An arginine on one of the target's helices lay in the midst of the binding site, between a glutamate-bearing stretch and a patch of aromatic residues. The target was a J domain-containing protein from Candidatus Altarchaeota, possibly just one domain of it, and the binder was an antibody Fv. Nothing was measured experimentally: all structures and binding effects were computational predictions.

Target sequence: MESDNFEQIDKARKSLNLGETATLKEIKEAYRELVKRYHPDRYKGRKKKEFEERMKEINKAYKLIMEYCENYRYSFTKKGVEDFYSKYMKGFQEDWMWGPGKENKEIKKDDYRGI

Starting Fv: VH: EVQLVESGGGLIQPGGSLRLSCVVSGFKVSDYAMSWIRQAPGKGLEWVSVIDGADFIDYADSVKGRFTISRDSSQNTLYLQMNSLRAEDTAVYYCARTYRGLDAWGQGTLVTVSS VL: DIQMTQSPSPLSASVGDRVTITCQASQDIEDDLNWYQQKPGKAPKLLIHDATTLQAGVPSRFSGSGSGTDFTFTISSLQPEDIATYYCQQSSDVALTFGGGTKVEIK

Predicted complex (target, then binder):
């Protein structure tokens, strides 16, 4: 259970095509997209079997990531809430009209995953 | 900043082989689904191959069996090995990252297959 | 494979005109449609993903609409820098397919 939890999470997020950070909304959207794309009922023969195997992997990865998220402790203190909105609104406000496509100098290492 | 730089294109005779490289920076090549897209002179865009974060691989029917996609995480590089080249493989080859669309592209490398 | 049919091609319009490009998928792809701009000698640039969502930094004169099989890309007021070829692309299937492109010219 505890052995190499990072390796398990790292494999799972890569399986869902997630960067090193993601919002819960982004995680759910990535999963929905992969389930649609790899749904085996859309294919026949060998491709159907390959996508069944990929789909099992997608589902296992999503379960693990969601368990990680469900056990995450969110802060409801004044400071915790203010700190969250300062970080969230800073990135969002700096890209107020159009976001990073205007100028990529707002993109930091943690933002490379399309946040 | 996110950058993708393709190399390895050139002039080759039919039946020949080339290996294209795409060196990425600003993100890990293993963290995202990566695709090769090609564009024949004066023509539209055609998807060639994908490798996703779980190393699932697929190819367009027109190149299956002749082209091999791979990546090397230690060099942060995506590859396309192209064998048994044909005149109809003549195109600019782009590497692209997939995150809610093909959100980052290289500038491309030209492959010309001519007698 | 899912076929993507784009129209018109080509398209001529004046600066300030409203430009509309349509894209039709051969089967229901829900909202799994992206739009790209490609200028001569350059790589394509993603403008819109999932039919309607603008990429960060894309001007608000660009918009997308539609779902299912019929999609529309609109430039509300054409600017000189918008001269390019525009492509739609479906991502509903692993095998991605693009429309044939619409070259937008000033005249």
């Amino acid at each position: 259970m505890e052995s190499d939890n990072f390796e398990q999470i790292d494999k799972a997020r890569k399986s869902l095509n997630l960067g090193e950070t993601a919002t819960l909304k982004e995680i759910k959207e990535a999963y929905r997209e992969l389930v649609k794309r790899y749904h085996p009922d859309r294919y026949k023969g060998r491709k159907k079997k390959e996508f069944e195997e990929r789909m099992k992997e997608i589902n296992k990865a999503y379960k693990l990531i969601m368990e990680y998220c469900e056990n995450y402790r969110y802060s409801f203190t004044k400071k915790g809430v203010e700190d969250f909105y300062s970080k969230y609104m800073k990135g969002f406000q700096e890209d107020w009209m159009w976001g990073p496509g205007k100028e990529n100098k707002e993109i930091k290492k943690d933002d490379y995953r399309g946040i | 900043e996110v950058q993708l730089v393709e190399s390895g294109g050139g002039l080759i005779q039919p039946g020949g082989s080339l290996r294209l490289s795409c060196v990425v920076s600003g993100f890990k090549v293993s963290d995202y689904a990566m695709s090769w897209i090609r564009q024949a002179p004066g023509k539209g865009l055609e998807w060639v191959s994908v490798i996703d974060g779980a190393d699932f691989i697929d190819y367009a029917d027109s190149v299956k069996g002749r082209f091999t996609i791979s990546r090397d995480s230690s060099q942060n590089t995506l590859y396309l090995q192209m064998n048994s080249l044909r005149a109809e493989d003549t195109a600019v080859y782009y590497c692209a990252r997939t995150y809610r669309g093909l959100d980052a592209w290289g500038q491309g490398t030209l492959v010309t297959v001519s007698s | 494979d899912i076929q993507m049919t784009q129209s018109p091609s080509p398209l001529s319009a004046s600066v300030g005109d409203r430009v509309t490009i349509t894209c039709q998928a051969s089967q229901d792809i829900e909202d799994d449609l992206n739009w790209y701009q490609q200028k001569p000698g350059k790589a394509p640039k993603l403008l819109i993903h999932d039919a309607t969502t603008l990429q960060a930094g894309v001007p608000s004169r660009f918009s997308g609409s539609g779902s299912g099989t019929d999609f529309t890309f609109t430039i509300s007021s054409l600017q000189p820098e918008d001269i390019a070829t525009y492509y739609c692309q479906q991502s509903s299937d692993v095998a991605l397919t693009f429309g044939g492109g619409t070259k937008v010219e000033i005249k």

Numbering runs sequentially along each chain, without an antibody numbering scheme. Binder residues carry VH or VL, and residues without a chain label belong to the target. That arginine, R37, initially hydrogen-bonded to the VL S91 backbone and lay against VL V94. Each variant was compared with the baseline, the best design up to that point.

## Variant 1: CDR-H1 and CDR-H3

The variant with VH S30M, Y32F, A33T and R100T was predicted to lose affinity. In the baseline, VH S30 grazed K14, VH Y32 rested on G19, VH A33 made a backbone hydrogen bond with N17, and VH R100 paired with E29. The variant could not be placed reliably, so the responsible replacement remained unknown.

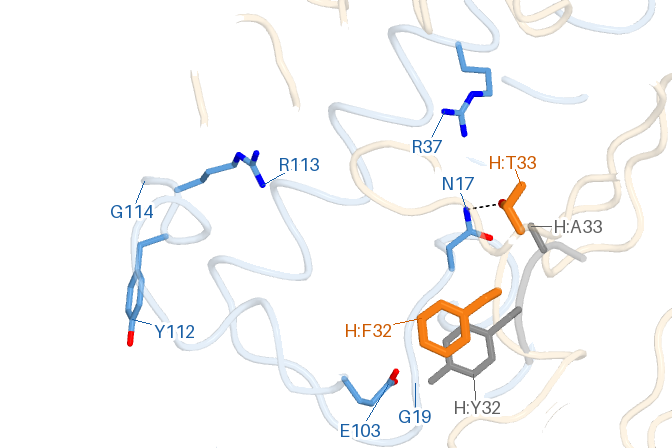
VH Y32F and A33T near target N17, G19 and R37, with old side chains gray, new ones orange and target residues blue. Here and below, any dashes link polar atoms that lie close in one sampled model; the description keeps to bonds found in a majority of the models.

## Variant 2: CDR-H2 and CDR-L2

VH G53Q with VL D50H rendered the binder less potent in the prediction. VL D50 had sat near the like-charged E33, so removing its charge looked reasonable. VH G53, however, lay just beside K14, where a glutamine may have lacked room. No dependable pose emerged to test that idea.

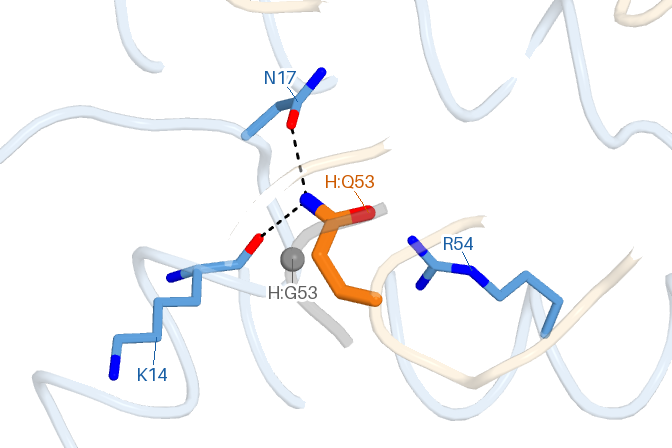
VH G53Q near target K14, N17 and R54.

## Variant 3: both third loops

Consider VH T98E and R100Y with VL S92D and D93G. They greatly hurt predicted binding. The original residues had made a backbone hydrogen bond with N17, a salt bridge with E29, a backbone hydrogen bond with R42 and a hydrogen bond with Y43, respectively. Disturbing them together left the binding position unresolved.

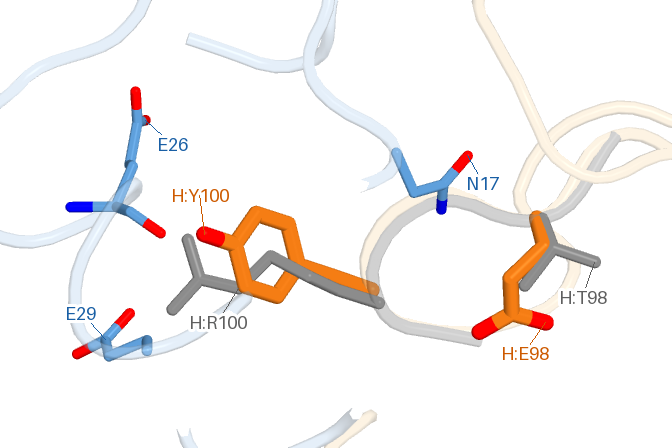
VH R100Y and T98E laid onto the baseline pose, near target N17, E26 and E29.

## Variant 4: VH 32 and 100

The VH Y32Q and R100F variant was expected to bind more strongly than the baseline. VH Q32 only brushed N17, L18 and G19, where tyrosine had leaned on G19. VH F100 traded the E29 salt bridge for packing against E29, A30 and E33. Glutamates have nonpolar stems, and covering them may be worth more than an exposed ion pair, though neither replacement was tested alone. Both were carried into the new baseline.

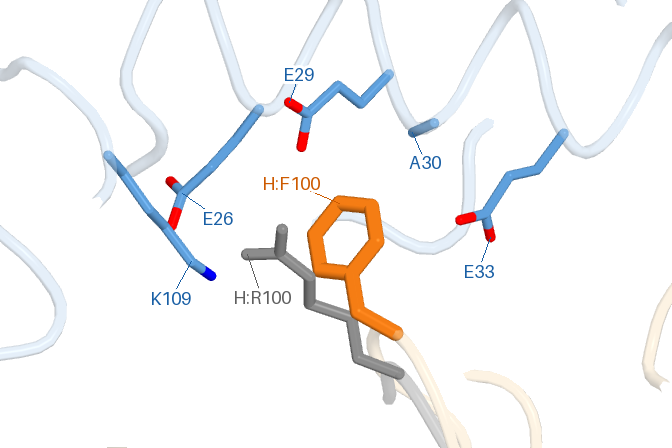
VH R100F beside target E29, A30 and E33.

## Variant 5: two tryptophans

With VH D31W and VL V94W, the binder was computed to lose much of its affinity. VH D31 had paired with R13, despite lying near the like-charged E20, and VL V94 had nestled against R37, Y38 and F51. No credible pose remained. The missing charge or the bulk of either tryptophan could have been responsible.

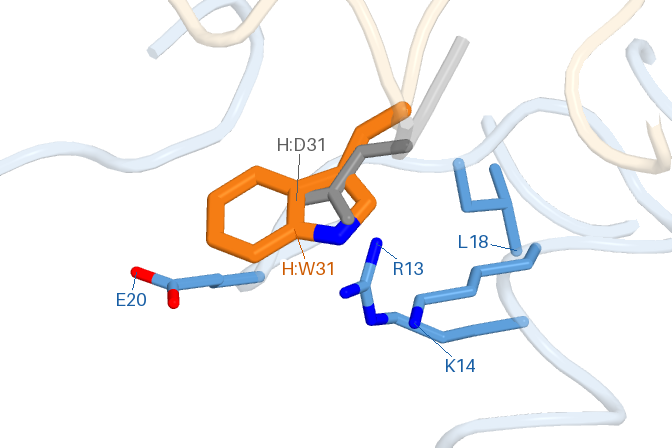
VH D31W near target R13, K14 and E20.

## Variant 6: two aspartates

VH D52A and VL D50Q made the modelled binder less potent. VH A52 scarcely reached R54, the aspartate's salt-bridge partner, while VL Q50 escaped the repulsion from E33 but found no lasting contact. Nearby, VH A54 left S15, and backbone bonding to N17 moved from VH G53 to VH A33 and T98. Losing the salt bridge probably outweighed any relief.

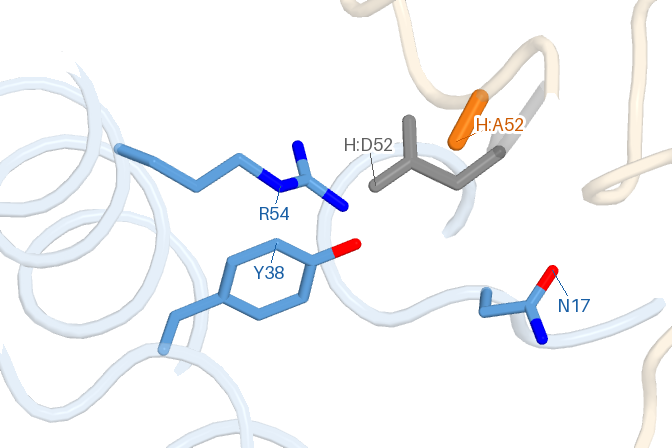
VH D52A near target N17, Y38 and R54.

## Variant 7: VH 52 and VL 54

Next came VH D52M with VL L54V, which badly hurt predicted binding. The complex was too uncertain to inspect. VL L54 had had no stable target contact, so suspicion fell on VH 52, where methionine could not supply the charge that R54 had paired with.

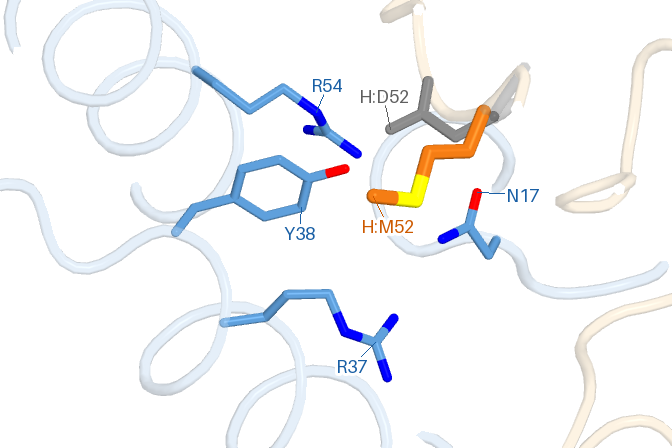
VH D52M laid onto the baseline pose, near target R37, Y38 and R54.

## Variant 8: CDR-L3 and VH 99

The variant carrying VH Y99H and VL S92Y, D93S and V94Y was expected to bind far more strongly than the baseline. VL Y94 kept valine's packing against R37, Y38 and F51, adding a hydrogen bond to R37 and a backbone one with Y43. VL Y92 kept the backbone bond with R42 and lay against that arginine in place of serine's other hydrogen bond. VL S93 still packed against Y43, without aspartate's hydrogen bond. VH H99 made a backbone bond with R37, whereas tyrosine had merely skimmed N17, L18 and E26.

The pose shifted too. VH Q32 bonded to the N17 backbone, and VL E30 and D32 formed salt bridges with R42, the former leaving K36. Tyrosine plausibly suited this arginine-rich surface by offering both a flat ring and a hydroxyl. The credit belonged to the four replacements jointly, and all entered the baseline.

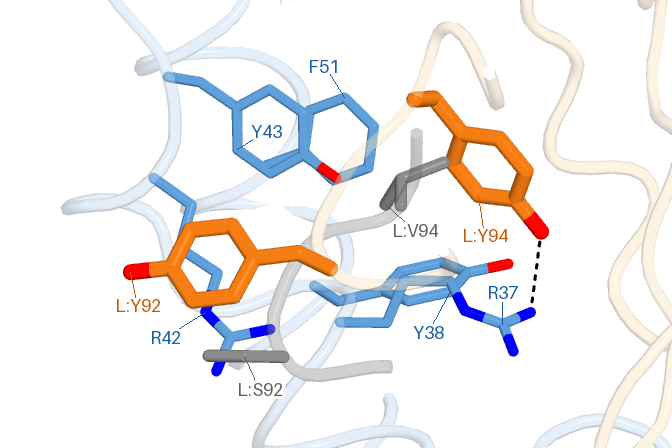
VL V94Y and S92Y among target R37, Y38, R42, Y43 and F51.

## Variant 9: across the VH loops

Combining VH Q32Y, G53T, D58Y and T98D was predicted to cost a great deal of affinity. VH Q32 and G53 had both hydrogen-bonded with N17, VH D58 had paired with K47, and VH T98 had lightly touched R37. With no trustworthy pose, crowding around N17 and loss of the ion pair were only possible explanations.

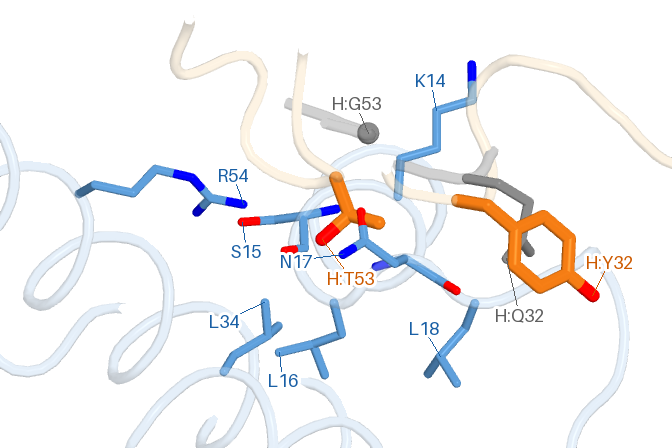
VH G53T and Q32Y laid onto the baseline pose, near target K14, S15, N17 and L18.

## Variant 10: two alanines

VH A33Y and A54E left the binder much less potent in the computation. The alanines had sat lightly against N17 and more closely against S15, respectively. Larger side chains may not have fitted beside these residues, but the variant settled into no clear position.

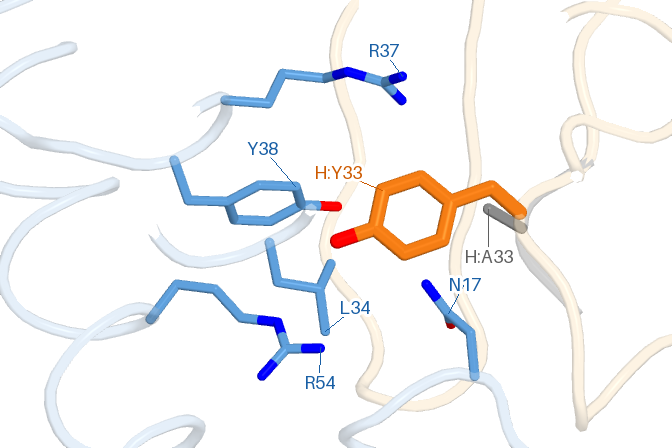
VH A33Y laid onto the baseline pose, near target N17, L34, R37 and Y38.

## Variant 11: VH 28, 33 and 56, and VL 92

Take VH K28H, A33Q and F56Y with VL Y92Q. They sharply weakened predicted binding. VH Q33 gained a hydrogen bond to R37, but VH H28 gave up the E20 salt bridge. VH Y56 held Y38 and F51 while losing phenylalanine's contact with E50 and R54. VL Q92 still lay against R42 without the backbone bond. The VH Q32 bond to N17 and the VL D32 bridge to R42 also vanished, so the gain apparently could not offset the scattered losses.

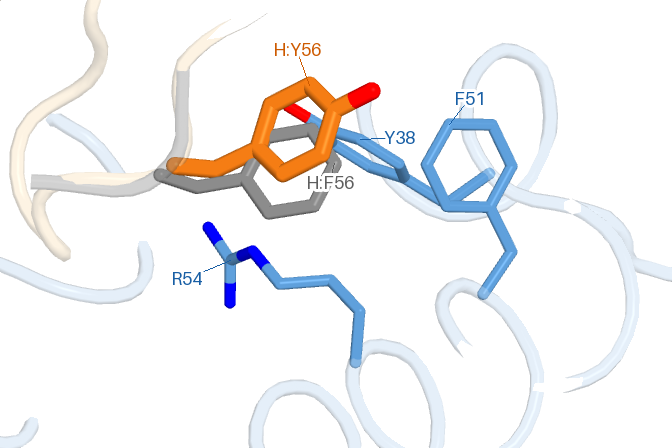
VH F56Y near target Y38, F51 and R54, with the old binder laid onto the new pose.

## Variant 12: VH 53 and three VL positions

The variant with VH G53R and VL L54G, S91N and Y94K was expected to bind far more weakly. VH G53 and VL S91 had made backbone bonds with N17 and R37, while VL L54 had no persistent contact. Replacing VL Y94 exchanged a ring for a positive charge beside R37, a likely source of repulsion, though no reliable pose showed it.

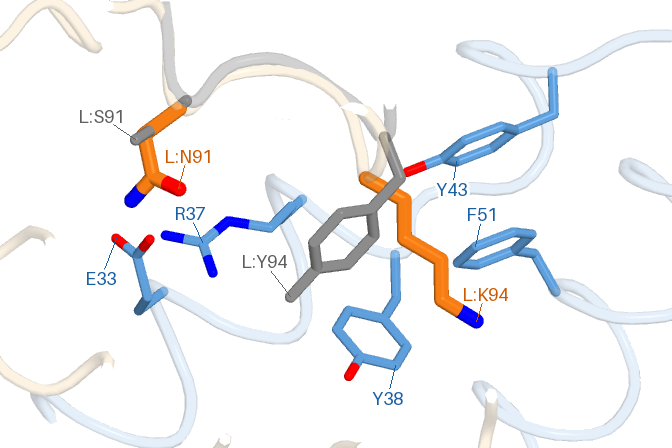
VL Y94K and S91N laid onto the baseline pose, near target E33, R37, Y38 and F51.

## Variant 13: VH 56 and VL 32, 54 and 94

VH F56I with VL D32T, L54K and Y94F was computed to reduce affinity greatly. VH I56 kept F51 and R54 but lost Y38 and E50. VL T32 forfeited the salt bridges with K36 and R42, and VL 54 still made no regular contact. VL F94 preserved the packing but lacked the hydroxyl to bond with R37, which also lost its bond to VL S91. New contacts, including a VL Y92 hydrogen bond to R42, evidently did not compensate.

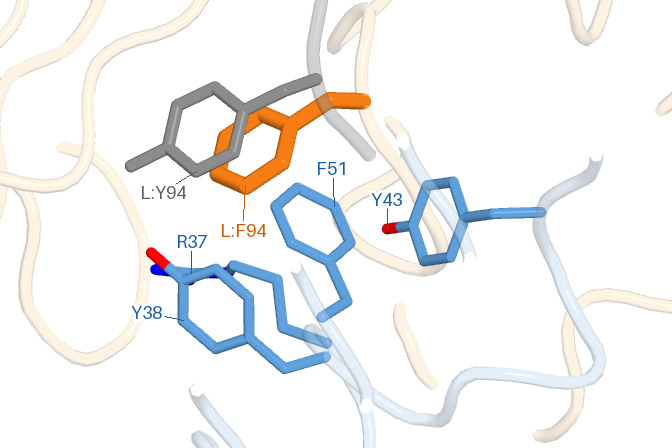
VL Y94F among target R37, Y38, Y43 and F51.

## Variant 14: VH 56, 58 and 100, and VL 94

VH F56Y, D58E and F100H with VL Y94I rendered the modelled binder far less potent. VH Y56 exchanged packing on E50 for a hydrogen bond. The longer VH E58 kept the K47 bridge but approached the like-charged E50, and VH H100 hardly touched E29 and E33. VL I94 packed as tyrosine had, without the hydrogen bond to R37. As the pose moved, VL S91 again released R37 and VL S93 left Y43, suggesting that packing at VL 94 was not enough to hold the loop.

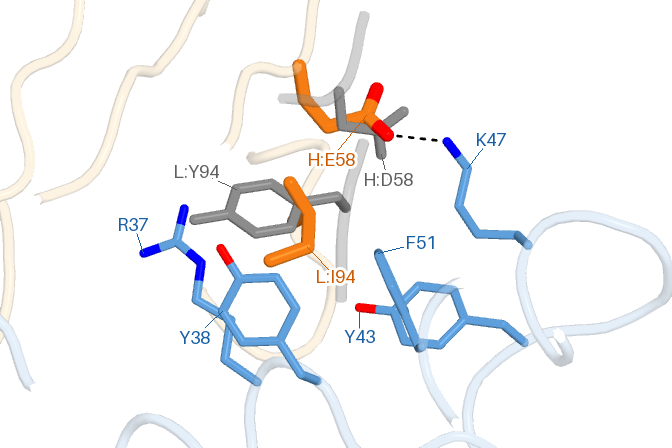
VL Y94I and VH D58E near target R37, Y38, K47 and F51.

## Variant 15: VH 53 and VL 49, 91 and 92

Now consider VH G53T with VL H49Q, S91N and Y92F. They hurt predicted binding severely. VH T53 and VL N91 replaced backbone bonds to N17 and R37 with side-chain ones, and the threonine also pressed against N17. VL F92 retained tyrosine's R42 contacts, and VL 49 remained unengaged. These local contacts hardly explained the drop. Elsewhere, however, VH Q32 lost N17, VL D31 lost its K36 bridge and VH K28 neared the like-charged R13, although VL D50 moved clear of E33.

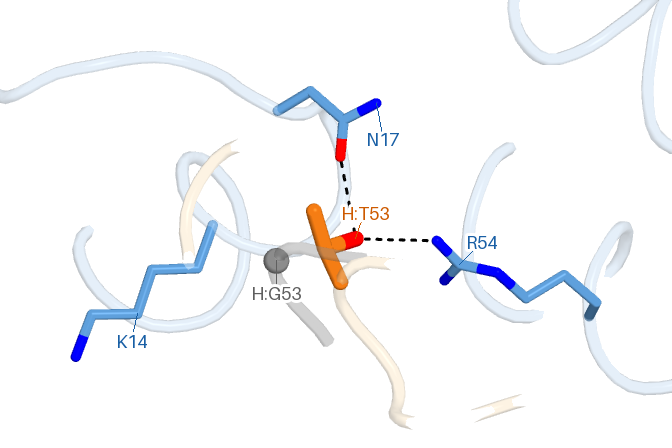
VH G53T near target K14, N17 and R54.

## Variant 16: VH 52 and VL 92

The VH D52N and VL Y92T variant was expected to bind much more weakly than the baseline. VH D52 had bonded with Y38 and paired with R54, while VL Y92 had packed against R42 and made a backbone bond with it. No convincing pose was found. Asparagine keeps aspartate's shape without its charge, again pointing to the ion pair, but the lost ring could also have mattered.

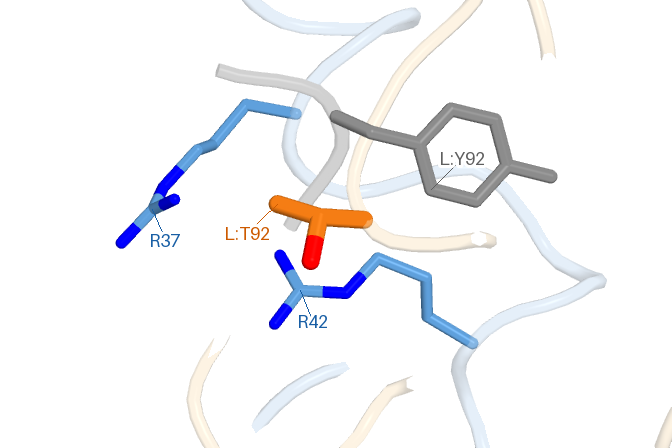
VL Y92T near target R37 and R42.

## What the target wanted

The best design was variant 8, carrying VH Y32Q, Y99H and R100F and VL S92Y, D93S and V94Y. It was predicted to bind far better than the starting Fv, with moderate confidence in its interface.

Final Fv: VH: EVQLVESGGGLIQPGGSLRLSCVVSGFKVSDQAMSWIRQAPGKGLEWVSVIDGADFIDYADSVKGRFTISRDSSQNTLYLQMNSLRAEDTAVYYCARTHFGLDAWGQGTLVTVSS VL: DIQMTQSPSPLSASVGDRVTITCQASQDIEDDLNWYQQKPGKAPKLLIHDATTLQAGVPSRFSGSGSGTDFTFTISSLQPEDIATYYCQQSYSYALTFGGGTKVEIK

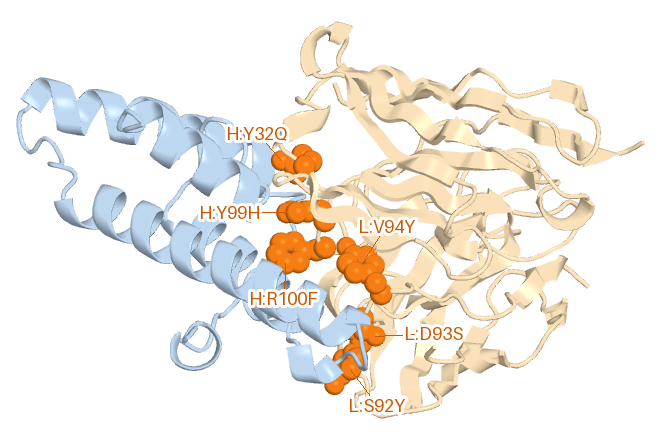
The final complex, with the target pale blue, the binder pale orange and side chains that differ from the start as orange spheres.

The predictions favored an aromatic center: tyrosine at VL 94 to cover R37, Y38 and F51 while hydrogen-bonding to R37, tyrosine at VL 92 against R42, and phenylalanines at VH 56 against Y38, F51 and R54 and at VH 100 over E29 and E33. Backbone bonds from VL S91 and VH H99 also held R37, and VH Q32 and G53 held N17.

Around this center they favored complementary charges: VH D52 for R54, VH D58 for K47, VH D31 for R13, VH K28 for E20, and VL E30, D31 and D32 for K36 and R42.

They disfavored variants that neutralized VH D52, enlarged VH A33, G53 or A54, or replaced VL Y94 or VH F56, even with similar rings. Because replacements always came in groups, these preferences were inferences about each position, drawn from combinations.